Notes on a small binder for a bacterial CinA family protein

The target is a CinA family protein from bacteria, and the chain shown may be only one domain of it.

Target sequence: MFPQTLLQKSERLLQICRENGAKLATAESCTGGLIGGILTEIAGSSDVFERGHIVYSNHAKTVLLGVQSDTLKQHGAVSSETAAEMAAGALLHHPRETANSRYLAIAVTGVAGPGGGSAEKPVGTVWFGLAVLEPGNKTPHITTEKHIFDGDRRAVRLATVNKALDLLSDNFIDIG

The site poses a mixed chemical problem. One helix of the target offers small or greasy residues (Ala84, Ala88, Leu91) beside two acids, Glu81 and Glu85. A loop after it holds Leu92, His93 and the basic Arg96. A strand carries His141, Ile142, Thr143 and Thr144, and the loop before it contains Lys138, Thr139 and Pro140. A binder must therefore bury greasy surface while answering charges and polar groups at the edges.

The starting binder has 65 residues, with a loop leading into helix 1 and then helix 2.

Starting binder: QDKNKVISMTPAGKLVALRFFASENPGLSLDEIKEEFKEVTKDQIILSDEELDELMAKLKKELNQ

Structure prediction before any mutation:
């Protein structure tokens, strides 16, 4: 189902999370659950990855993750603003049972194609949101990132999975 | 390419962080939320007083709906 390189990256990410006391959640639109899929392909992943949210419609984004209707009206589903709200929503709903755990939520929303693109948001456009709540902090640090991937629908979706794993892993590079 | 990789805490991220903080602290007044959010985020994000005022205005509008 997944390329071996993505499986290895997922396995490495889960190990990094264990080493850093981190828990993961996902908020997926254009990937349809593939990020959760690659994580759960690894046996024992439930010690890090407890839940994912598939929010494939605007209504689902609002109802399940609290994405504001005005955000969707003003900026659309594929936007920095929507990705940020999706990530924060996934993190807000995550059970936070220990004060010493780190919580990460990754959100992806994009135009996988072949249709749905525009001049401003061409096919292949994906916004990523990363929400990170460090131990003891009262509010998450939320960042967003845009990428425009080449290729067909499958290529865009797999590139999105790959980048999501990188963004999660890269969060730990600056721990020094 | 730099234009394909925008890594920053955007205005949207800041508003969402403020909203998260407010929802976790329902007993605080709006003035208390503003001051405490500024304090707890001072080492996480760059946030001017003008920008914080704009974020608080948006939060107030959301809470009045």
């Amino acid at each position: 189902m997944f390329p071996q390189t993505l499986l290895q990256k997922s396995e490495r990410l889960l190990q990094i999370c264990r080493e850093n006391g981190a828990k993961l959640a996902t908020a997926e639109s254009c990937t349809g659950g593939l990020i959760g899929g690659i994580l759960t392909e690894i046996a024992g992943s439930s010690d890090v990855f407890e839940r994912g949210h598939i929010v494939y419609s605007n209504h689902a984004k609002t109802v399940l993750l609290g994405v504001q209707s005005d955000t969707l009206k003003q900026h659309g589903a594929v936007s920095s603003e929507t990705a940020a709200e999706m990530a924060a929503g996934a993190l807000l709903h995550h059970p936070r049972e220990t004060a010493n755990s780190r919580y990460l939520a990754i959100a992806v929303t994009g135009v996988a194609g072949p249709g749905g693109g525009s001049a401003e948001k061409p096919v292949g456009t994906v916004w990523f949101g990363l929400a990170v709540l460090e131990p003891g902090n009262k509010t998450p640090h939320i960042t967003t990132e845009k990428h425009i991937f080449d290729g067909d629908r499958r290529a865009v979706r797999l590139a999105t999975v790959n980048k999501a794993l990188d963004l999660l892993s890269d969060n730990f590079i600056d721990i020094g | 390419q730099d234009k394909n990789k925008v890594i920053s805490m955007t205005p949207a991220g800041k508003l969402v962080a403020l909203r998260f903080f407010a929802s976790e602290n329902p007993g605080l007044s709006l003035d208390e939320i503003k001051e405490e959010f500024k304090e707890v985020t001072k080492d996480q994000i760059i946030l001017s007083d003008e920008e914080l005022d704009e974020l608080m205005a948006k939060l107030k509008k959301e809470l009045n709906q």

In its modelled complex, the binder's Val16 and Phe20 covered greasy parts of the site, Arg19 paired with the target's Glu85, and Glu24 paired with the target's Arg96. The structures are computer models, and each verdict on binding rests on a computed score of the interface, not on a measurement. Each mutant below was built on the reference, meaning the best design so far, and compared with it.

1. The first edit was p.Phe37Tyr, in helix 2 of the binder. The mutant scored above the reference and became the new one. Phe37 had rested against the target's Thr139, and Tyr37 did the same. The only other change was a new contact between the binder's Thr10 and the target's Thr143. Tyrosine keeps the aromatic ring and adds a hydroxyl, but no new bond from it appeared, so the contacts leave the gain largely unexplained.

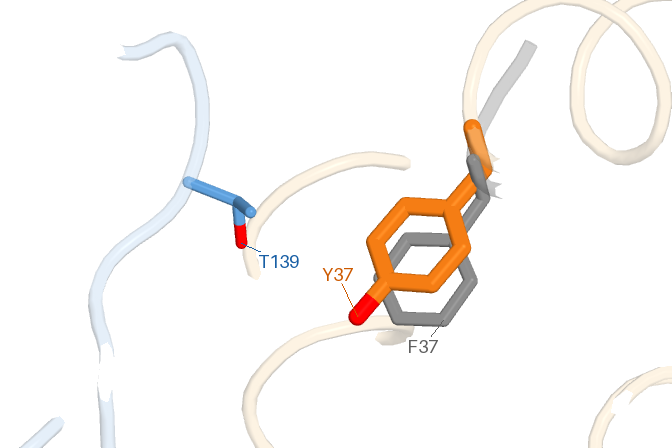
Close-up of p.Phe37Tyr beside the target's Thr139, with the old side chain gray, the new one orange and the target's residues blue. The close-ups each come from a single predicted structure, whose polar contacts are dashed; the text counts only contacts that most of the models share.

2. The next edit was p.Phe21Arg, in helix 1. It scored far below the reference, which stayed in place. Phe21 had lain against the target's Lys138, whereas the model could not place the Arg21 mutant reliably. A likely reason is charge: arginine and lysine are both positive and repel each other.

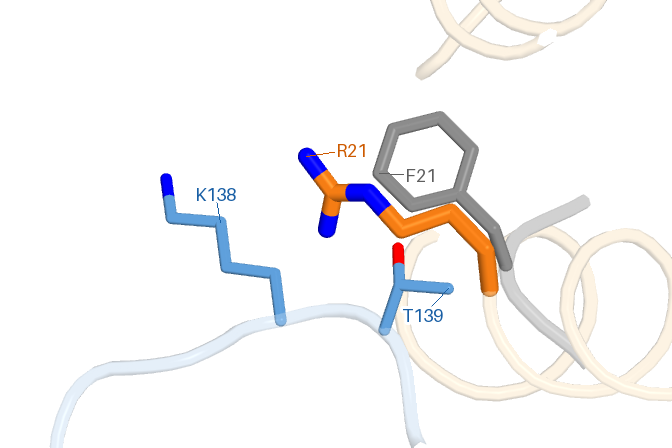
Close-up of p.Phe21Arg with the target's Lys138 and Thr139.

3. Here the edit was p.Met9Leu, in the loop before helix 1. The mutant scored below the reference and was dropped. Met9 had covered the target's His141 and Ile142, but Leu9 kept no lasting contact with the target, and Thr10 lost its place against Thr143. Leucine is shorter than methionine, which may have left it out of reach.

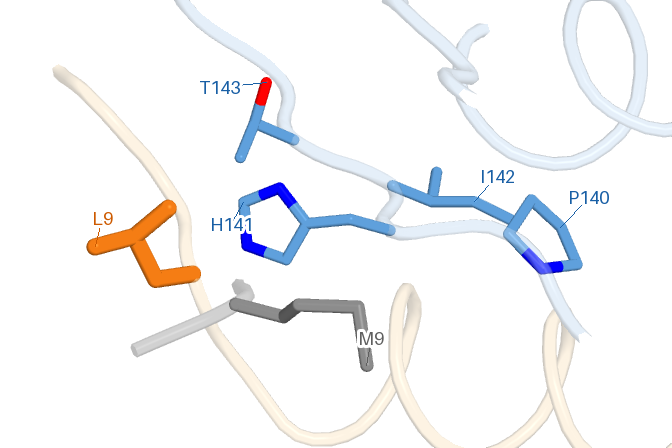
Close-up of p.Met9Leu with the target's Pro140, His141, Ile142 and Thr143.

4. This mutant combined p.Phe21Trp + p.Val40Trp + p.Gln44Val, one edit in helix 1 and two in helix 2. It scored far below the reference and was not kept. Phe21 and Val40 had both rested against the target's Lys138, while the side chain of Gln44 had hydrogen-bonded to the backbone of Thr139. No trustworthy placement came out for the mutant. Valine cannot make a side-chain hydrogen bond, which may have contributed, but the three edits cannot be separated.

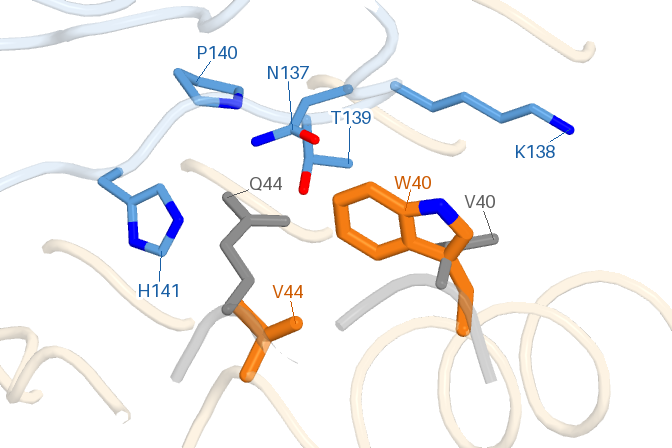
Close-up of p.Val40Trp and p.Gln44Val with the target's Asn137, Lys138, Thr139, Pro140 and His141.

5. The edit was p.Ile7Thr, in the binder's first loop. It scored about level with the reference, so it was not carried forward. Ile7 had hydrogen-bonded through its backbone to the target's His141 and also lain against it. Thr7 kept a hydrogen bond to His141 but lost the packing. The polar contact may have roughly offset the lost greasy one.

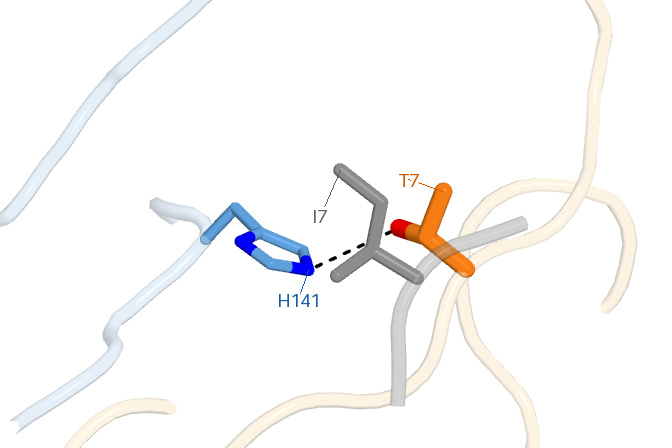
Close-up of p.Ile7Thr with the target's His141.

6. Three edits came together: p.Lys5Met + p.Ser8Asn + p.Ala12Asn, two in the loop and one at the start of helix 1. The mutant scored below the reference, which stayed. Lys5 had made only a glancing contact with the target's Ile175, and Met5 made equally slight ones with Thr144 and Asp174. Ser8 had brushed His141, a contact Asn8 did not hold. Residue 12 stayed against Glu81 throughout. The whole binder shifted and Thr10 left Thr143, so the loss cannot be pinned on one edit.

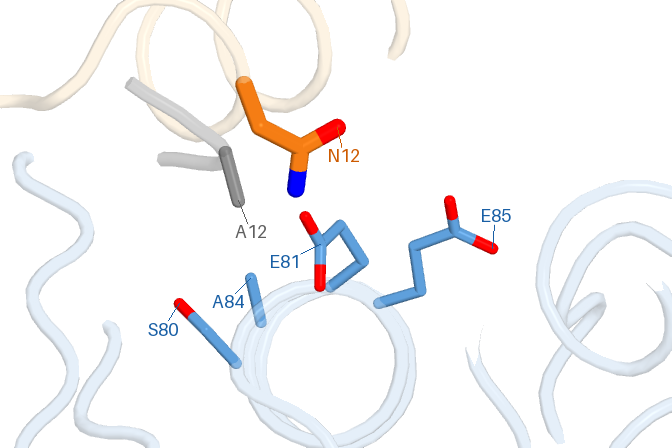
Close-up of p.Ala12Asn with the target's Ser80, Glu81, Ala84 and Glu85.

7. The edits were p.Ser8His + p.Thr10Tyr + p.Gly13Ile, running from the loop into helix 1. Together they scored below the reference and were set aside. Ile13 gained packing against the target's Ile142, where Gly13 had made only light contact, and the binder's Thr41 reached Thr139. Against that, Tyr10 lost the contacts Thr10 had with Thr143 and Thr144, His8 lost the slight touch on His141, and Met9 and Ala12 came away from His141 and Glu81. The added bulk may have pushed the loop off the strand, since the pose moved.

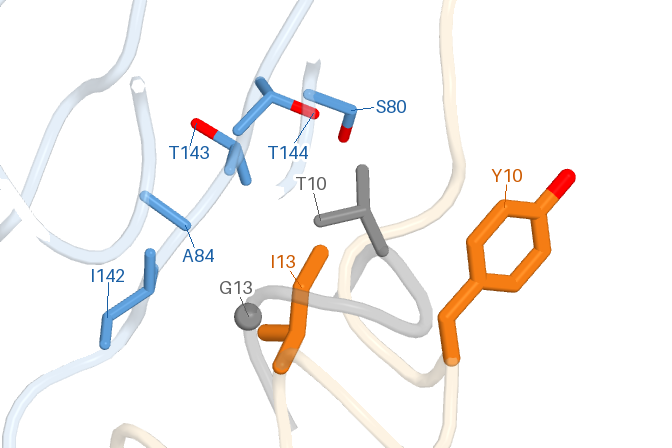
Close-up of p.Thr10Tyr and p.Gly13Ile with the target's Ser80, Ala84, Ile142, Thr143 and Thr144.

8. Position 7 was edited again, this time as p.Ile7Gln. The mutant scored above the reference and replaced it. Gln7 both hydrogen-bonded to the target's His141 and lay against it, although Met9 lost its contact with Ile142. Glutamine is polar yet longer than threonine, which may be why it kept the packing that Thr7 had given up.

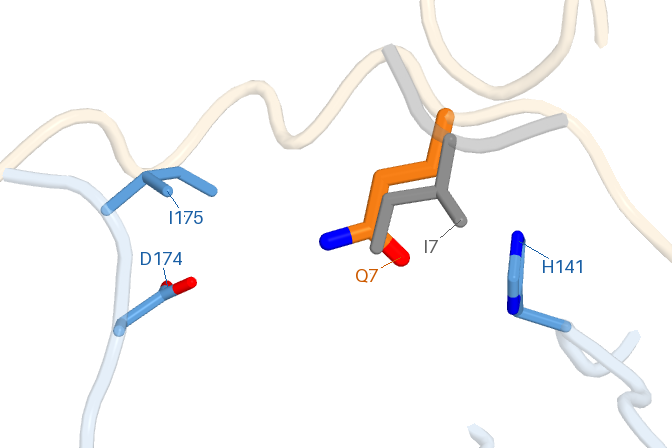
Close-up of p.Ile7Gln with the target's His141, Asp174 and Ile175.

9. Next came p.Gly13Trp + p.Val16Ile + p.Ala17Gln, all in helix 1. This mutant scored far below the reference and was rejected. In the reference, Gly13 sat lightly against the target's Ala84 and Ile142, Val16 packed against Ala84, Glu85 and Ile142, and the backbone of Ala17 hydrogen-bonded to Thr139. The mutant had no dependable pose. Replacing glycine with tryptophan adds great bulk where space looks tight, a plausible cause that this combination cannot prove.

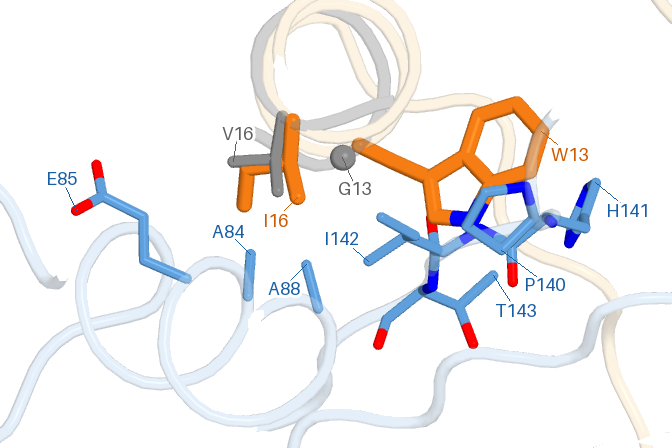
Close-up of p.Gly13Trp and p.Val16Ile, laid onto the earlier design's pose, with the target's Ala84, Glu85, Ala88, Pro140, His141, Ile142 and Thr143.

10. The edits were p.Val16Ile + p.Ala17Leu + p.Tyr37Phe, the last restoring the starting residue in helix 2. The mutant scored above the reference, and all three were carried forward. Ile16 kept the neighbors of Val16. Leu17 gave up the backbone bond to the target's Thr139 but packed against Thr139, Pro140 and Ile142. Phe37 touched Thr139 only lightly. As the pose shifted, Val6 settled against Ser80, Glu81 and Ala84, while Gln7 and Met9 left His141 and Thr10 left Thr143. The larger greasy surface in helix 1 probably helped, though the trio shares the credit.

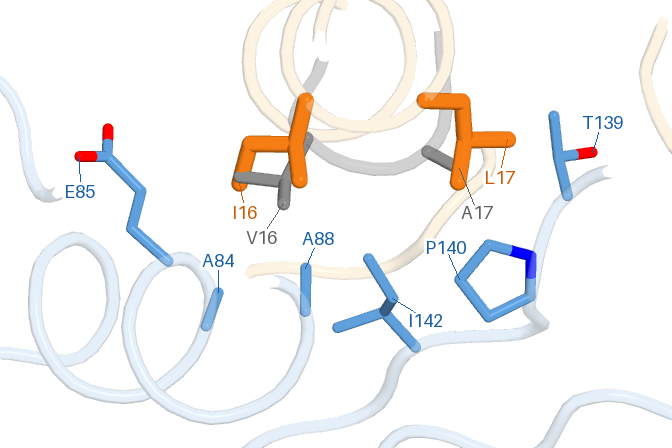
Close-up of p.Val16Ile and p.Ala17Leu with the target's Ala84, Glu85, Ala88, Thr139, Pro140 and Ile142.

11. The single edit was p.Glu24Val, in helix 1. It is expected to hurt badly: the mutant scored far below the reference, which was retained. Glu24 had packed against the target's Leu92, hydrogen-bonded to His93 and to its backbone, and formed a salt bridge with Arg96. The Val24 mutant could not be positioned with any certainty. Valine has no charge to offer Arg96, which probably explains much of the loss.

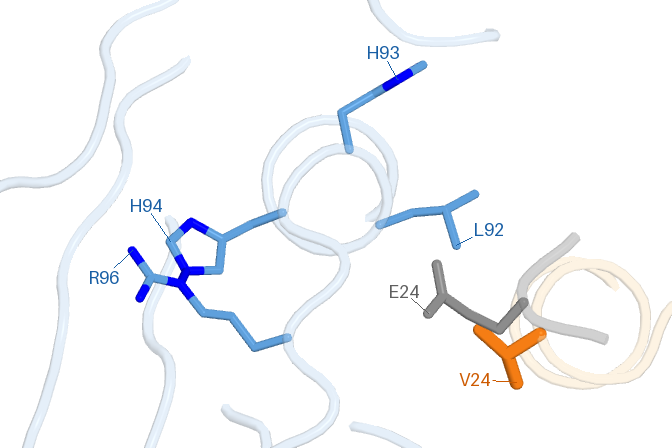
Close-up of p.Glu24Val with the target's Leu92, His93, His94 and Arg96.

12. This mutant carried p.Asn4Val + p.Ser8Thr + p.Glu24Gln. It scored below the reference and was not adopted. Gln24 still lay against the target's Leu92 but lost the bonds to His93 and the salt bridge with Arg96. Thr8 gave up two hydrogen bonds that Ser8 had made to the backbone of Ile142, one from its own backbone and one from its side chain. Val4 gained packing on Thr143 and Glu145, Lys5 and Gln7 found new hydrogen bonds to Thr144 and Ser80, and Val6 lost its packing. Glutamine is neutral, so the missing charge may again have mattered, though the other edits cloud the point.

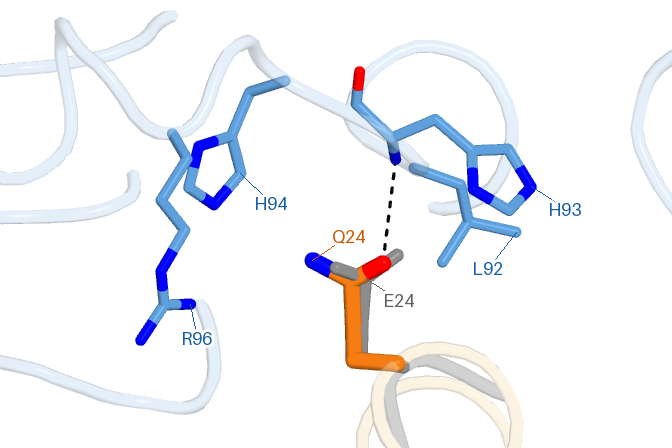
Close-up of p.Glu24Gln with the target's Leu92, His93, His94 and Arg96.

13. The edit was p.Arg19Lys, in helix 1. The mutant scored far below the reference, which stood. Arg19 had packed against the target's Gln68 and formed a salt bridge with Glu85. Lys19 only grazed Gly66 and Gln68. Val6 also lost its backbone pairing with Thr144, and Phe20 its contact with Ala88, while a new hydrogen bond from Gln1 to the backbone of Ile148 did not compensate. Both side chains are positive, so charge alone seems not to be enough; arginine's broader head group probably matters.

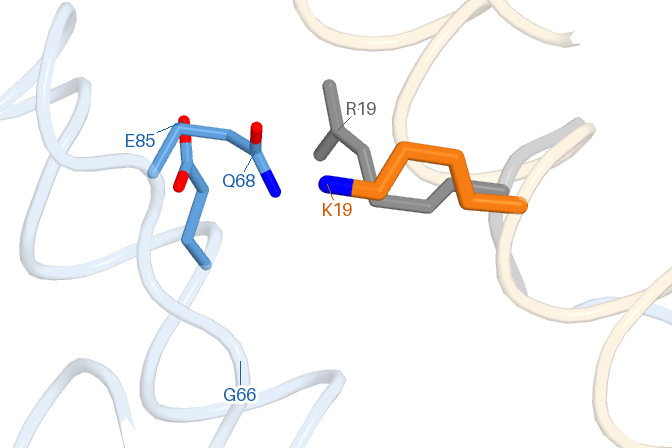
Close-up of p.Arg19Lys with the target's Gly66, Gln68 and Glu85.

14. Position 7 came up once more, as p.Gln7Thr. The mutant scored above the reference and took its place. Since the earlier shift in pose, Gln7 had made only faint contact with the target's Ile142 and Thr143, and Thr7 did just the same. The contacts do not account for the gain.

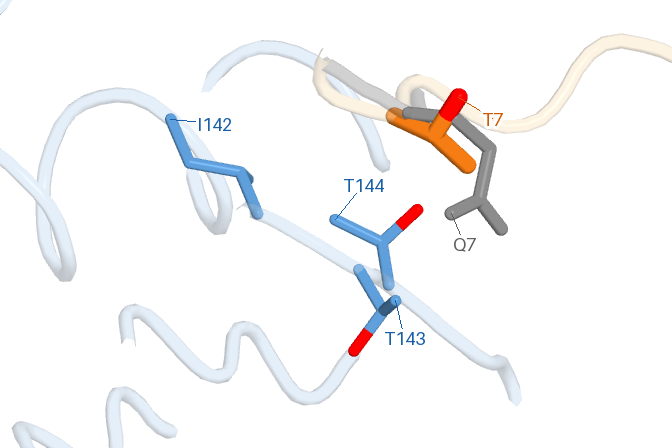
Close-up of p.Gln7Thr with the target's Ile142, Thr143 and Thr144.

15. Three helix 1 edits were joined: p.Leu17Met + p.Phe20Leu + p.Phe21Leu. The mutant scored far below the reference and was discarded. Leu17 had packed against the target's Thr139, Pro140 and Ile142; Phe20 against Ala88, Leu91, Leu92, Thr139 and Pro140; and Phe21 against Lys138 and Thr139. The mutant's pose could not be trusted. Losing two aromatic rings at once probably stripped away much of the buried surface, but no single edit can be blamed.

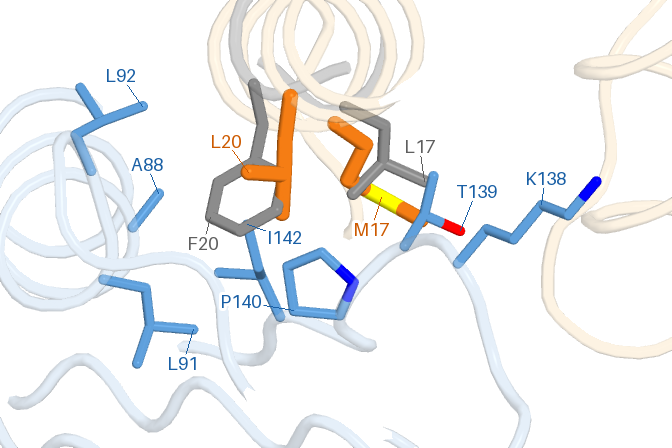
Close-up of p.Leu17Met and p.Phe20Leu with the target's Ala88, Leu91, Leu92, Lys138, Thr139, Pro140 and Ile142.

16. The edits were p.Lys5His + p.Arg19Tyr + p.Gln44Asn, spread over the loop and both helices. The mutant scored far below the reference and was not kept. Lys5 had lain against the target's Trp127, Arg19 had held its salt bridge with Glu85, and the side chain of Gln44 had hydrogen-bonded to Thr139, including its backbone. None of these could be located reliably in the mutant. Tyrosine cannot replace arginine's positive charge, which may be part of the cause, though the edits were not tested apart.

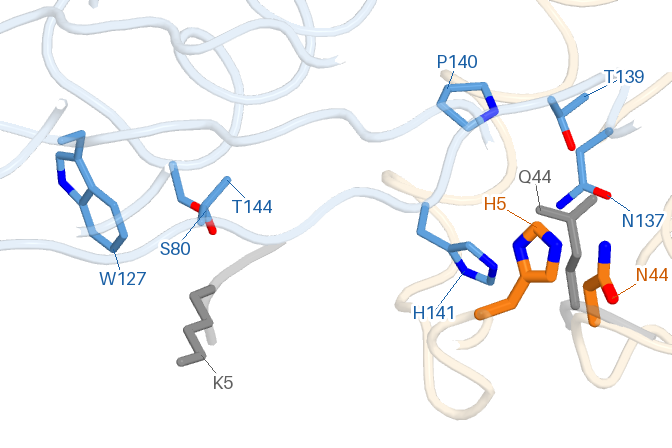
Close-up of p.Lys5His and p.Gln44Asn, laid onto the earlier design's pose, with the target's Ser80, Trp127, Asn137, Thr139, Pro140, His141 and Thr144.

The best design overall was the mutant made by p.Gln7Thr. It differs from the start by p.Ile7Thr + p.Val16Ile + p.Ala17Leu, and it scored far above it.

Final binder: QDKNKVTSMTPAGKLILLRFFASENPGLSLDEIKEEFKEVTKDQIILSDEELDELMAKLKKELNQ

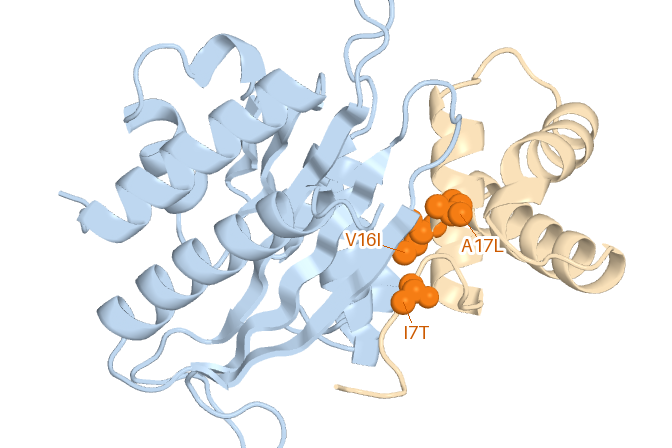
The whole final complex, with the target pale blue, the binder pale orange, and the side chains that differ from the start shown as orange spheres.

What this target wants from a binder

The predictions favor a helix 1 with a greasy face and a charged residue at each of two key points. Position 19 calls for arginine to meet the target's Glu85: lysine alone was predicted to be far worse, and tyrosine failed in company. Position 24 calls for glutamate to meet Arg96 and His93: valine alone was far worse, and neutral glutamine also fell short, though alongside other edits.

Between them, large greasy side chains suit the surface from Ala84 to Leu92 and across to Pro140 and Ile142. Isoleucine at 16 and leucine at 17 arrived in a successful trio, so their separate worth is unknown. Phenylalanine looks best kept at 20 and 21. Arginine at 21, beside Lys138, is the clearest thing to avoid; tryptophan and leucine there were tried only in failed combinations.

In helix 2, position 37 accepts phenylalanine or tyrosine against Thr139, and glutamine at 44 supplies hydrogen bonds to the same residue. Its replacements, valine and asparagine, failed only in mixed company.

The loop should stay close to the strand. Serine at 8 can bond to the backbone of Ile142, and Val6 can pair with Thr144. Position 7 tolerates polar residues, with threonine favored in the final setting. Bulk at 10 and 13 is best treated with caution, since it appeared only in mutants that scored lower.